Designing a minibinder against an Acidovorax immunoglobulin domain-containing protein

The site posed a mixed chemical problem: aromatic and aliphatic side chains on strands and loops lay beside a charged arginine and exposed backbone. A helical binder had to cover greasy surface without leaving polar groups stranded. The target was an immunoglobulin domain-containing protein from Acidovorax sp., possibly just one domain of it.

Target sequence: MKKISRRCLGTVLLVACLLSACGGGDDESTAGPALPVITLQPSDVSIVEGGSARFTVEVNETAGVTFQWMRNNVAVYGAIQDTIVWSGMPVSSSGTVFTVRVSNAAGSVLSREARLTVLPRQNE

Starting binder: SEKMIKENLRQNIKEALGNPEKIEELKKLKKEDPKSFAEIIEDFEMDFENYLKQQGKGYLIKDMKKMVKEILQ

Backbone model:
């Protein structure tokens, strides 16, 4: 139930491709438009509640590339680096899915879905 | 300046909520489906709390929650 309402409101909150402005020079002709290539996909992560999770992406070329992480398909404010650190997740948030949109002037690619598992503390 | 810190926080919250049209949509949802609204706001606050912690600004979490209520009145 609650995921449906979140998706209705957050569905269009994708990081807009920031158009790379032409620099006024004419030197950007060599490679043609090539989408970013993700060379390391983010992996699934398990933590104990109260711990921190780290998701990382690597790309073939960092120049002109922007990142936007999403949690359950909703953009995470300020998560625009190649790594996101998530802390303080309760056990009830286990199963949260992270993706990252990687963009350049040619367009965007989406990472695999990286799943977070949050385990209760031992003896609790 | 504390005023500047709080004004920057308010602006960041508005940016994270999207834009004025999305803010108005949330206000409408608050009236039409308060349970769904509450779930969305809890989720938003969880994400924004993490953002503040990563910026070393965990001390602003209470202020943030107050401002979210004010913006979405």

The starting binder's first helix met target Y77 through N12, E15 and A16. Its third helix added F48 and Y51 there, paired D43 and D47 with target R71, and reached the strand carrying target V85 and W86. All structures were predicted, and every verdict on binding was computed from them, not measured. Each mutant was built on the incumbent, the best design so far, and compared with it.

Mutant 1. M to F at position 46, D to N at 47 and N to H at 50 ranked better and became the incumbent. The pose shifted. Binder M46 had touched only target M89, whereas F46 lay against R71, W86, M89 and P90. Binder N47 traded a salt bridge for hydrogen bonds to target R71 and the backbone of V74 and A75, and packed against V76 and W86. An amide can donate hydrogen bonds as well as accept them, which probably suited this loop. Binder H50 kept contact with target W86 but gave up backbone bonds to V85 and S87. No substitution could be credited alone.

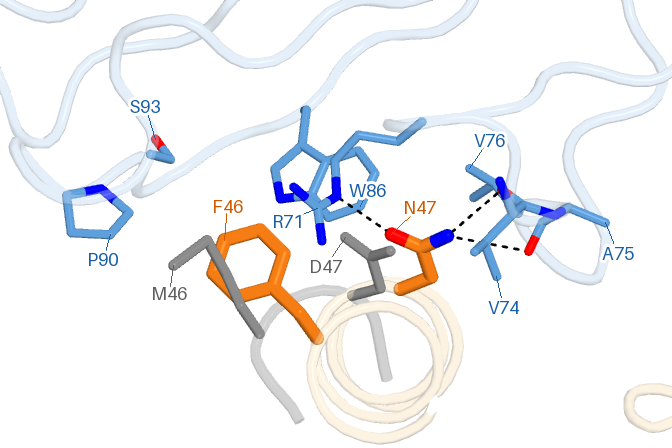
Positions 47 (D to N) and 46 (M to F) near target R71, V74, A75 and W86, with old side chains gray, new ones orange and target residues blue. Only one of the repeated predictions is pictured each time, with dashes for its possible hydrogen bonds; a bond that most other predictions lack is treated as absent in the text.

Mutant 2. I to F at position 40 with G to S at 58 ranked higher, and both were carried forward. Binder F40 reached target V74, which the isoleucine had not steadily touched, while position 58 stayed off the interface. Added hydrophobic cover was the likelier explanation, though it was not isolated.

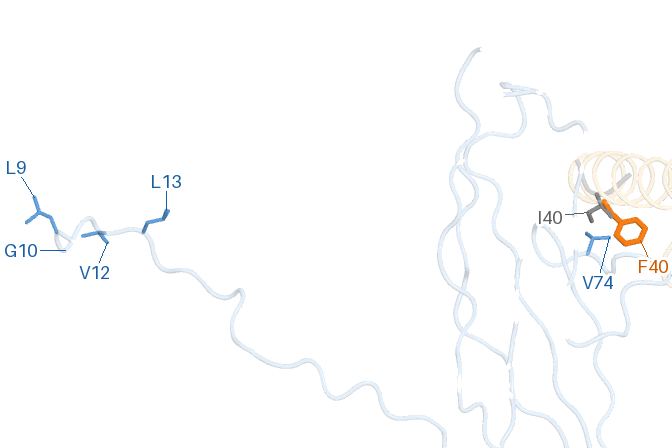
I to F at position 40, with target L9, V12, L13 and V74.

Mutant 3. D to M at position 43 and N to T at 47 ranked far worse, and no reliable pose emerged. Methionine could not reproduce the salt bridge to target R71, and threonine was probably too short to make the asparagine's hydrogen bonds.

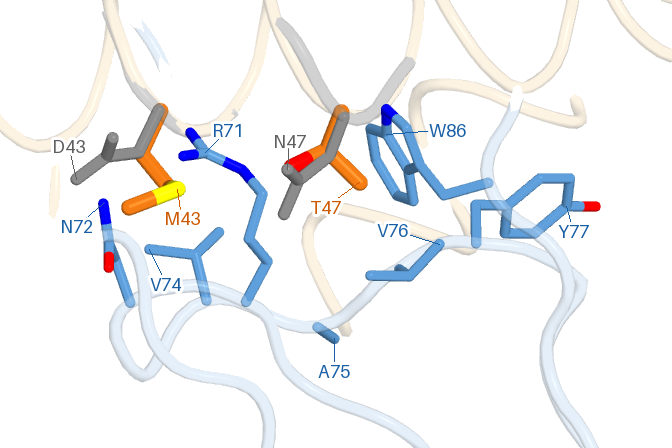
Positions 47 (N to T) and 43 (D to M), overlaid on the incumbent's pose near target R71, V74 and A75.

Mutant 4. With F to Y at position 48 and Y to R at 51, the design ranked far lower and could not be placed confidently. Both original rings had packed against target Y77. An added hydroxyl and a positive charge may have suited that aromatic cluster poorly.

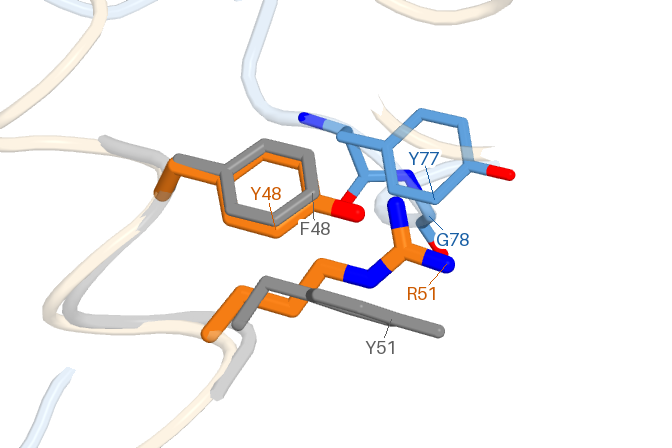
Positions 51 (Y to R) and 48 (F to Y), overlaid on the incumbent's pose beside target Y77 and G78.

Mutant 5. F to Y at position 40, D to Q at 43 and F to S at 46 ranked much worse. Binder Y40 still touched target V74, but Q43 hydrogen-bonded to target N72 in place of the R71 salt bridge. Binder S46 bonded to target R71 and left W86 and M89. The new hydrogen bonds apparently did not repay the lost charge pair and ring packing.

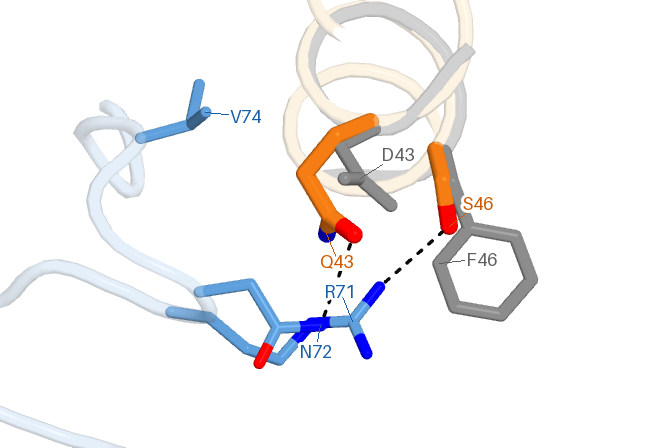
Positions 43 (D to Q) and 46 (F to S) near target R71, N72 and V74, with the incumbent overlaid on the new pose.

Mutant 6. E to R at position 15, F to T at 46 and H to F at 50 ranked lower. Binder R15 preserved the hydrogen bond and packing with target Y77, and F50 spread over V76, V85 and W86. However, binder T46 touched only target R71, and N47 lost W86. Shrinking position 46 plausibly outweighed the broader contact at 50.

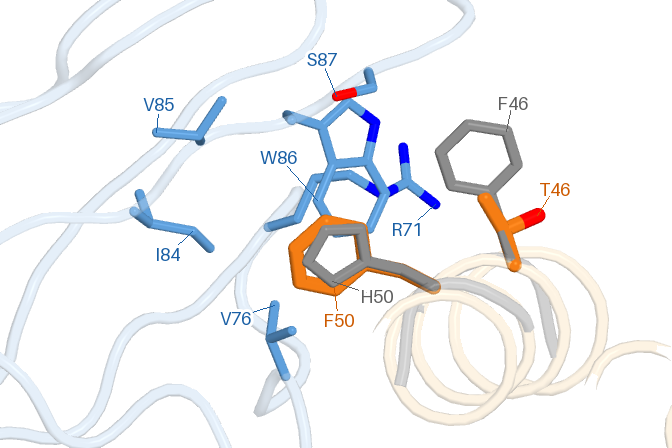
Positions 50 (H to F) and 46 (F to T) near target R71, V76, V85 and W86, with the incumbent overlaid on the new pose.

Mutant 7. Combining F to Y at position 40, D to R at 43 and F to I at 48 ranked far worse, leaving the binding mode uncertain. Arginine replaced the acidic partner of target R71 with a like charge, inviting repulsion, and isoleucine removed a ring from beside target Y77.

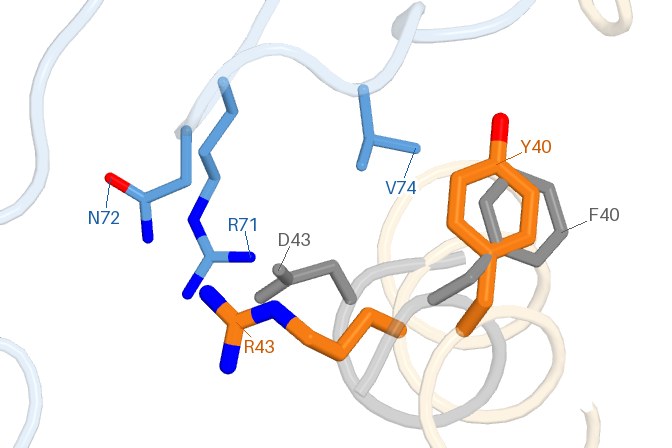
Positions 43 (D to R) and 40 (F to Y), with target R71, N72 and V74.

Mutant 8. N to M at position 12, F to V at 46 and H to V at 50 ranked far lower, without a trustworthy pose. Methionine could not make binder N12's hydrogen bond to target Y77. The valines, small and poor helix formers, replaced two rings that had covered target W86.

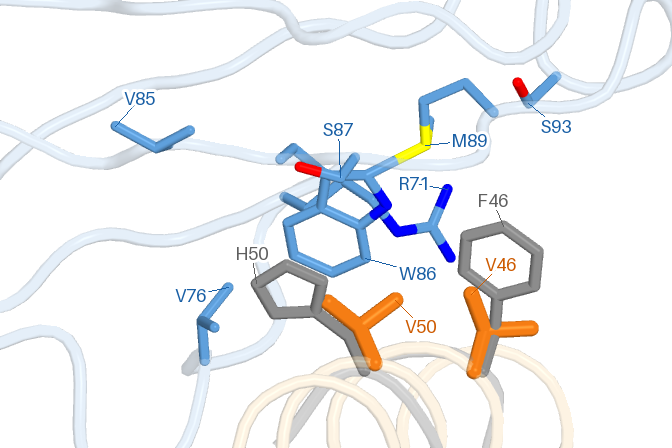
Positions 46 (F to V) and 50 (H to V), overlaid on the incumbent's pose near target R71, W86 and M89.

Mutant 9. The mutant with D to P at position 43, F to H at 46 and F to L at 48 ranked much worse. No dependable complex was predicted. Proline removed the charge facing target R71 and may have distorted the binder's third helix, while both phenylalanine contacts changed too.

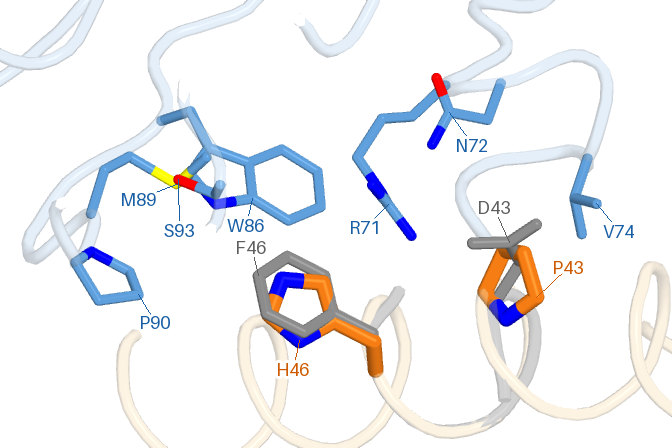
Positions 46 (F to H) and 43 (D to P), overlaid on the incumbent's pose near target R71, V74 and W86.

Mutant 10. N to D at position 12, D to N at 43 and N to R at 47 ranked far worse and gave no convincing pose. Target R71 lost its acidic partner and gained a bulky positive neighbor, a likely penalty. The effect of an acid beside target Y77 could not be separated out.

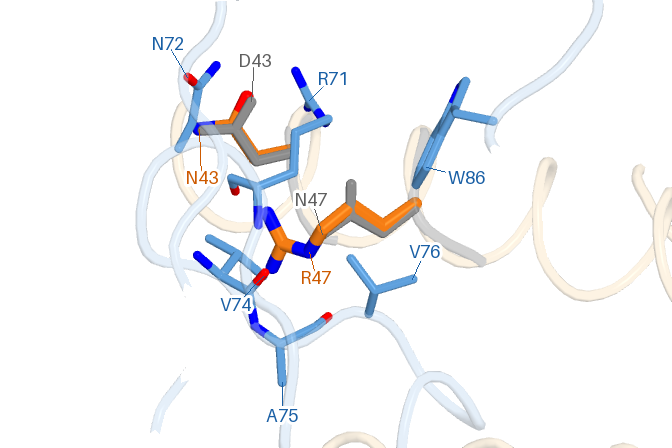
Positions 47 (N to R) and 43 (D to N), overlaid on the incumbent's pose near target R71, V74 and W86.

Mutant 11. F to D at position 46 plus N to Y at 47 ranked far lower, with the placement unresolved. Aspartate offered target R71 a charge but could not cover W86 as a ring had. Tyrosine was probably too large for the asparagine's place against the target backbone.

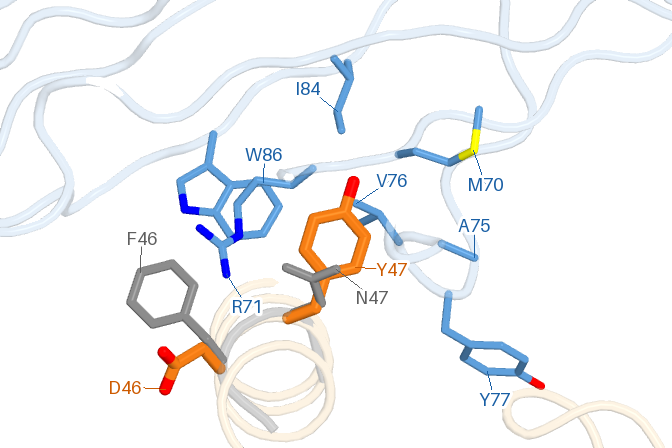
Positions 47 (N to Y) and 46 (F to D), overlaid on the incumbent's pose near target R71, A75 and W86.

Mutant 12. Changing E to F at position 15, F to E at 44 and Y to R at 51 ranked far worse, and the pose was unreliable. Phenylalanine could not keep the hydrogen bond to target Y77. Charges also replaced the rings that had packed on target V74 and Y77, presumably at a cost.

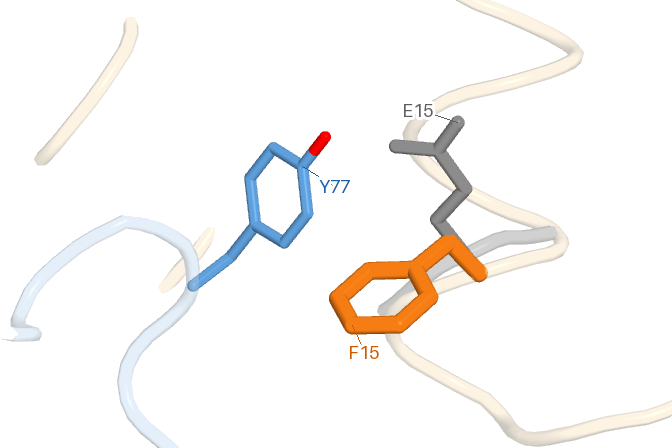
E to F at position 15, overlaid on the incumbent's pose beside target Y77.

Mutant 13. E to H at position 15, F to R at 44 and H to F at 50 ranked much lower, again without a credible pose. Binder F50 had been accommodated in mutant 6, so suspicion fell more on histidine beside target Y77 or on the charge replacing a ring against target V74.

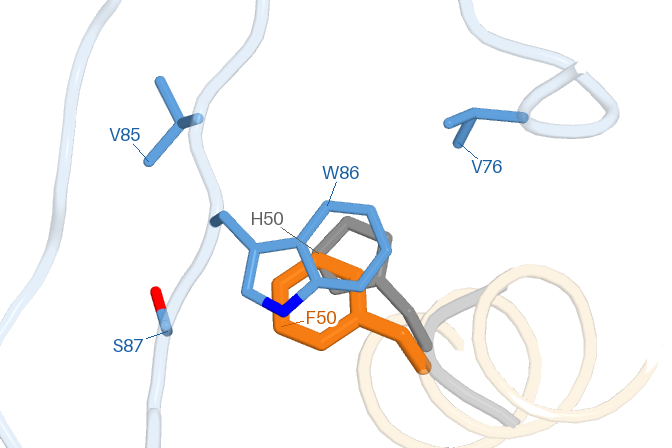
H to F at position 50, overlaid on the incumbent's pose near target V76, V85 and W86.

Mutant 14. S to D at position 1, N to Q at 8 and N to S at 19 ranked better, making this the incumbent. None of these positions steadily touched the target before or after, so the contacts did not explain the gain.

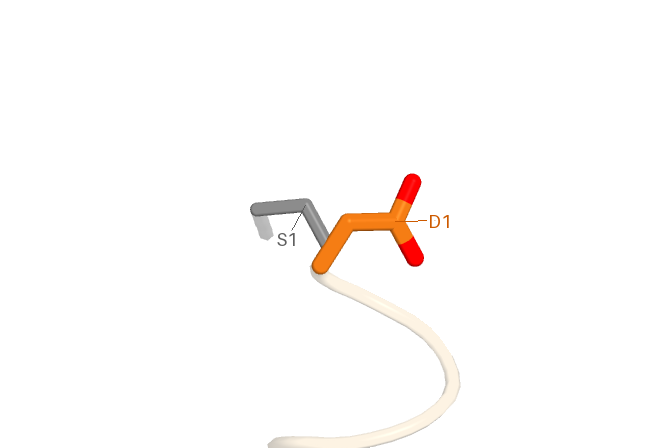
S to D at position 1, with no target residue close enough to draw.

Mutant 15. N to S at position 12, E to L at 15 and D to Y at 43 ranked far worse, and no pose could be trusted. Both binder residues that had hydrogen-bonded to target Y77 changed, and the salt bridge to target R71 became impossible. Any of these could have contributed.

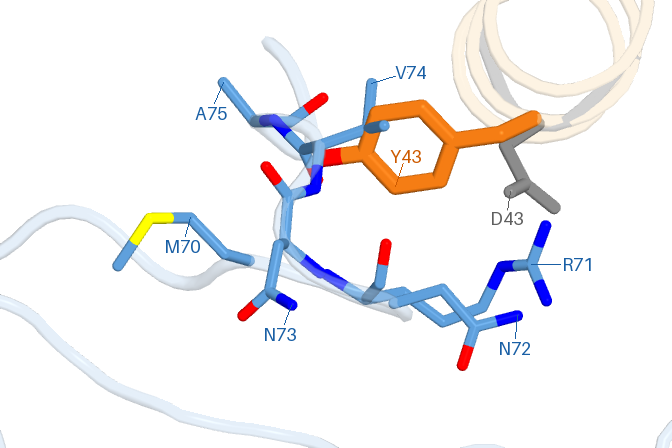
D to Y at position 43, overlaid on the incumbent's pose near target R71, N72 and V74.

Mutant 16. N to D at position 47 and H to N at 50, both returns to the starting residues, ranked far lower. Binder D47 regained its salt bridge to target R71 but lost the backbone bonds to V74 and A75, while N50 bonded to the backbone of target S87. The pose shifted, and binder F40, D43 and F44 all left target V74. The N47 and H50 pair therefore seemed to hold the helix against that loop, even with F46 present in both designs.

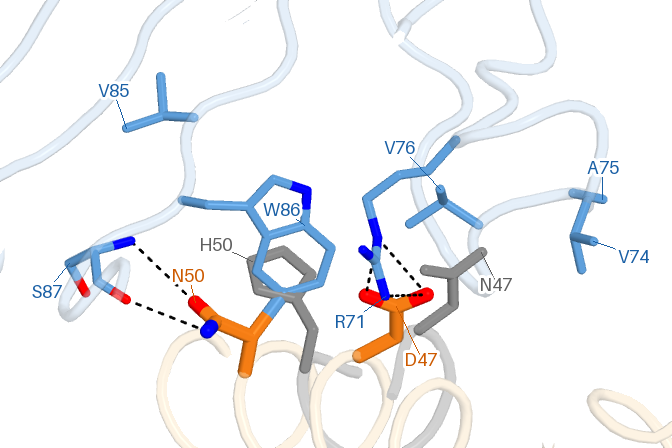
Positions 47 (N to D) and 50 (H to N), with target R71, V74, A75, W86 and S87.

The best design was mutant 14, carrying the substitutions of mutants 1, 2 and 14. It ranked far better than the start, and its interface was predicted with confidence.

Final binder: DEKMIKEQLRQNIKEALGSPEKIEELKKLKKEDPKSFAEFIEDFEFNFEHYLKQQGKSYLIKDMKKMVKEILQ

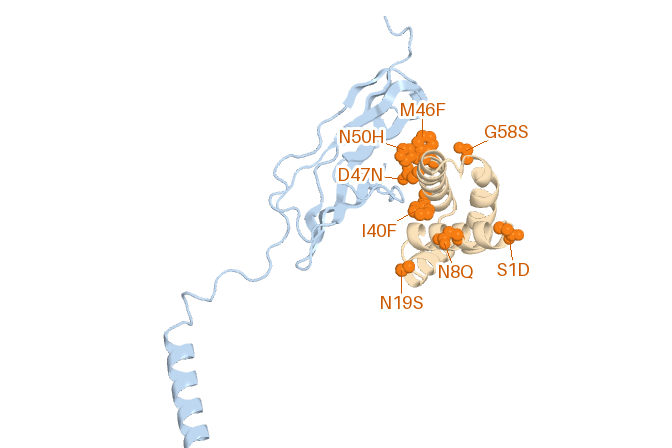
The final complex, with the target pale blue, the binder pale orange and side chains that differ from the start as orange spheres.

The predictions favored a small polar center surrounded by rings. At the center, binder D43 supplied an acid for target R71, and N47 supplied a neutral amide for R71 and the backbone of V74 and A75. Around them, binder F40 and F44 covered target V74, F46 covered R71, W86 and P90, and H50 lay on W86. Target Y77 was best served by hydrogen bonds from binder N12 and E15, with packing from A16, F48 and Y51. The changes to avoid were losing the acid at binder position 43, replacing the amide at 47, putting small or polar residues at 46, replacing the ring at 48, and placing charges at 44 or 51. Because substitutions always came in groups, each of these preferences remained an inference.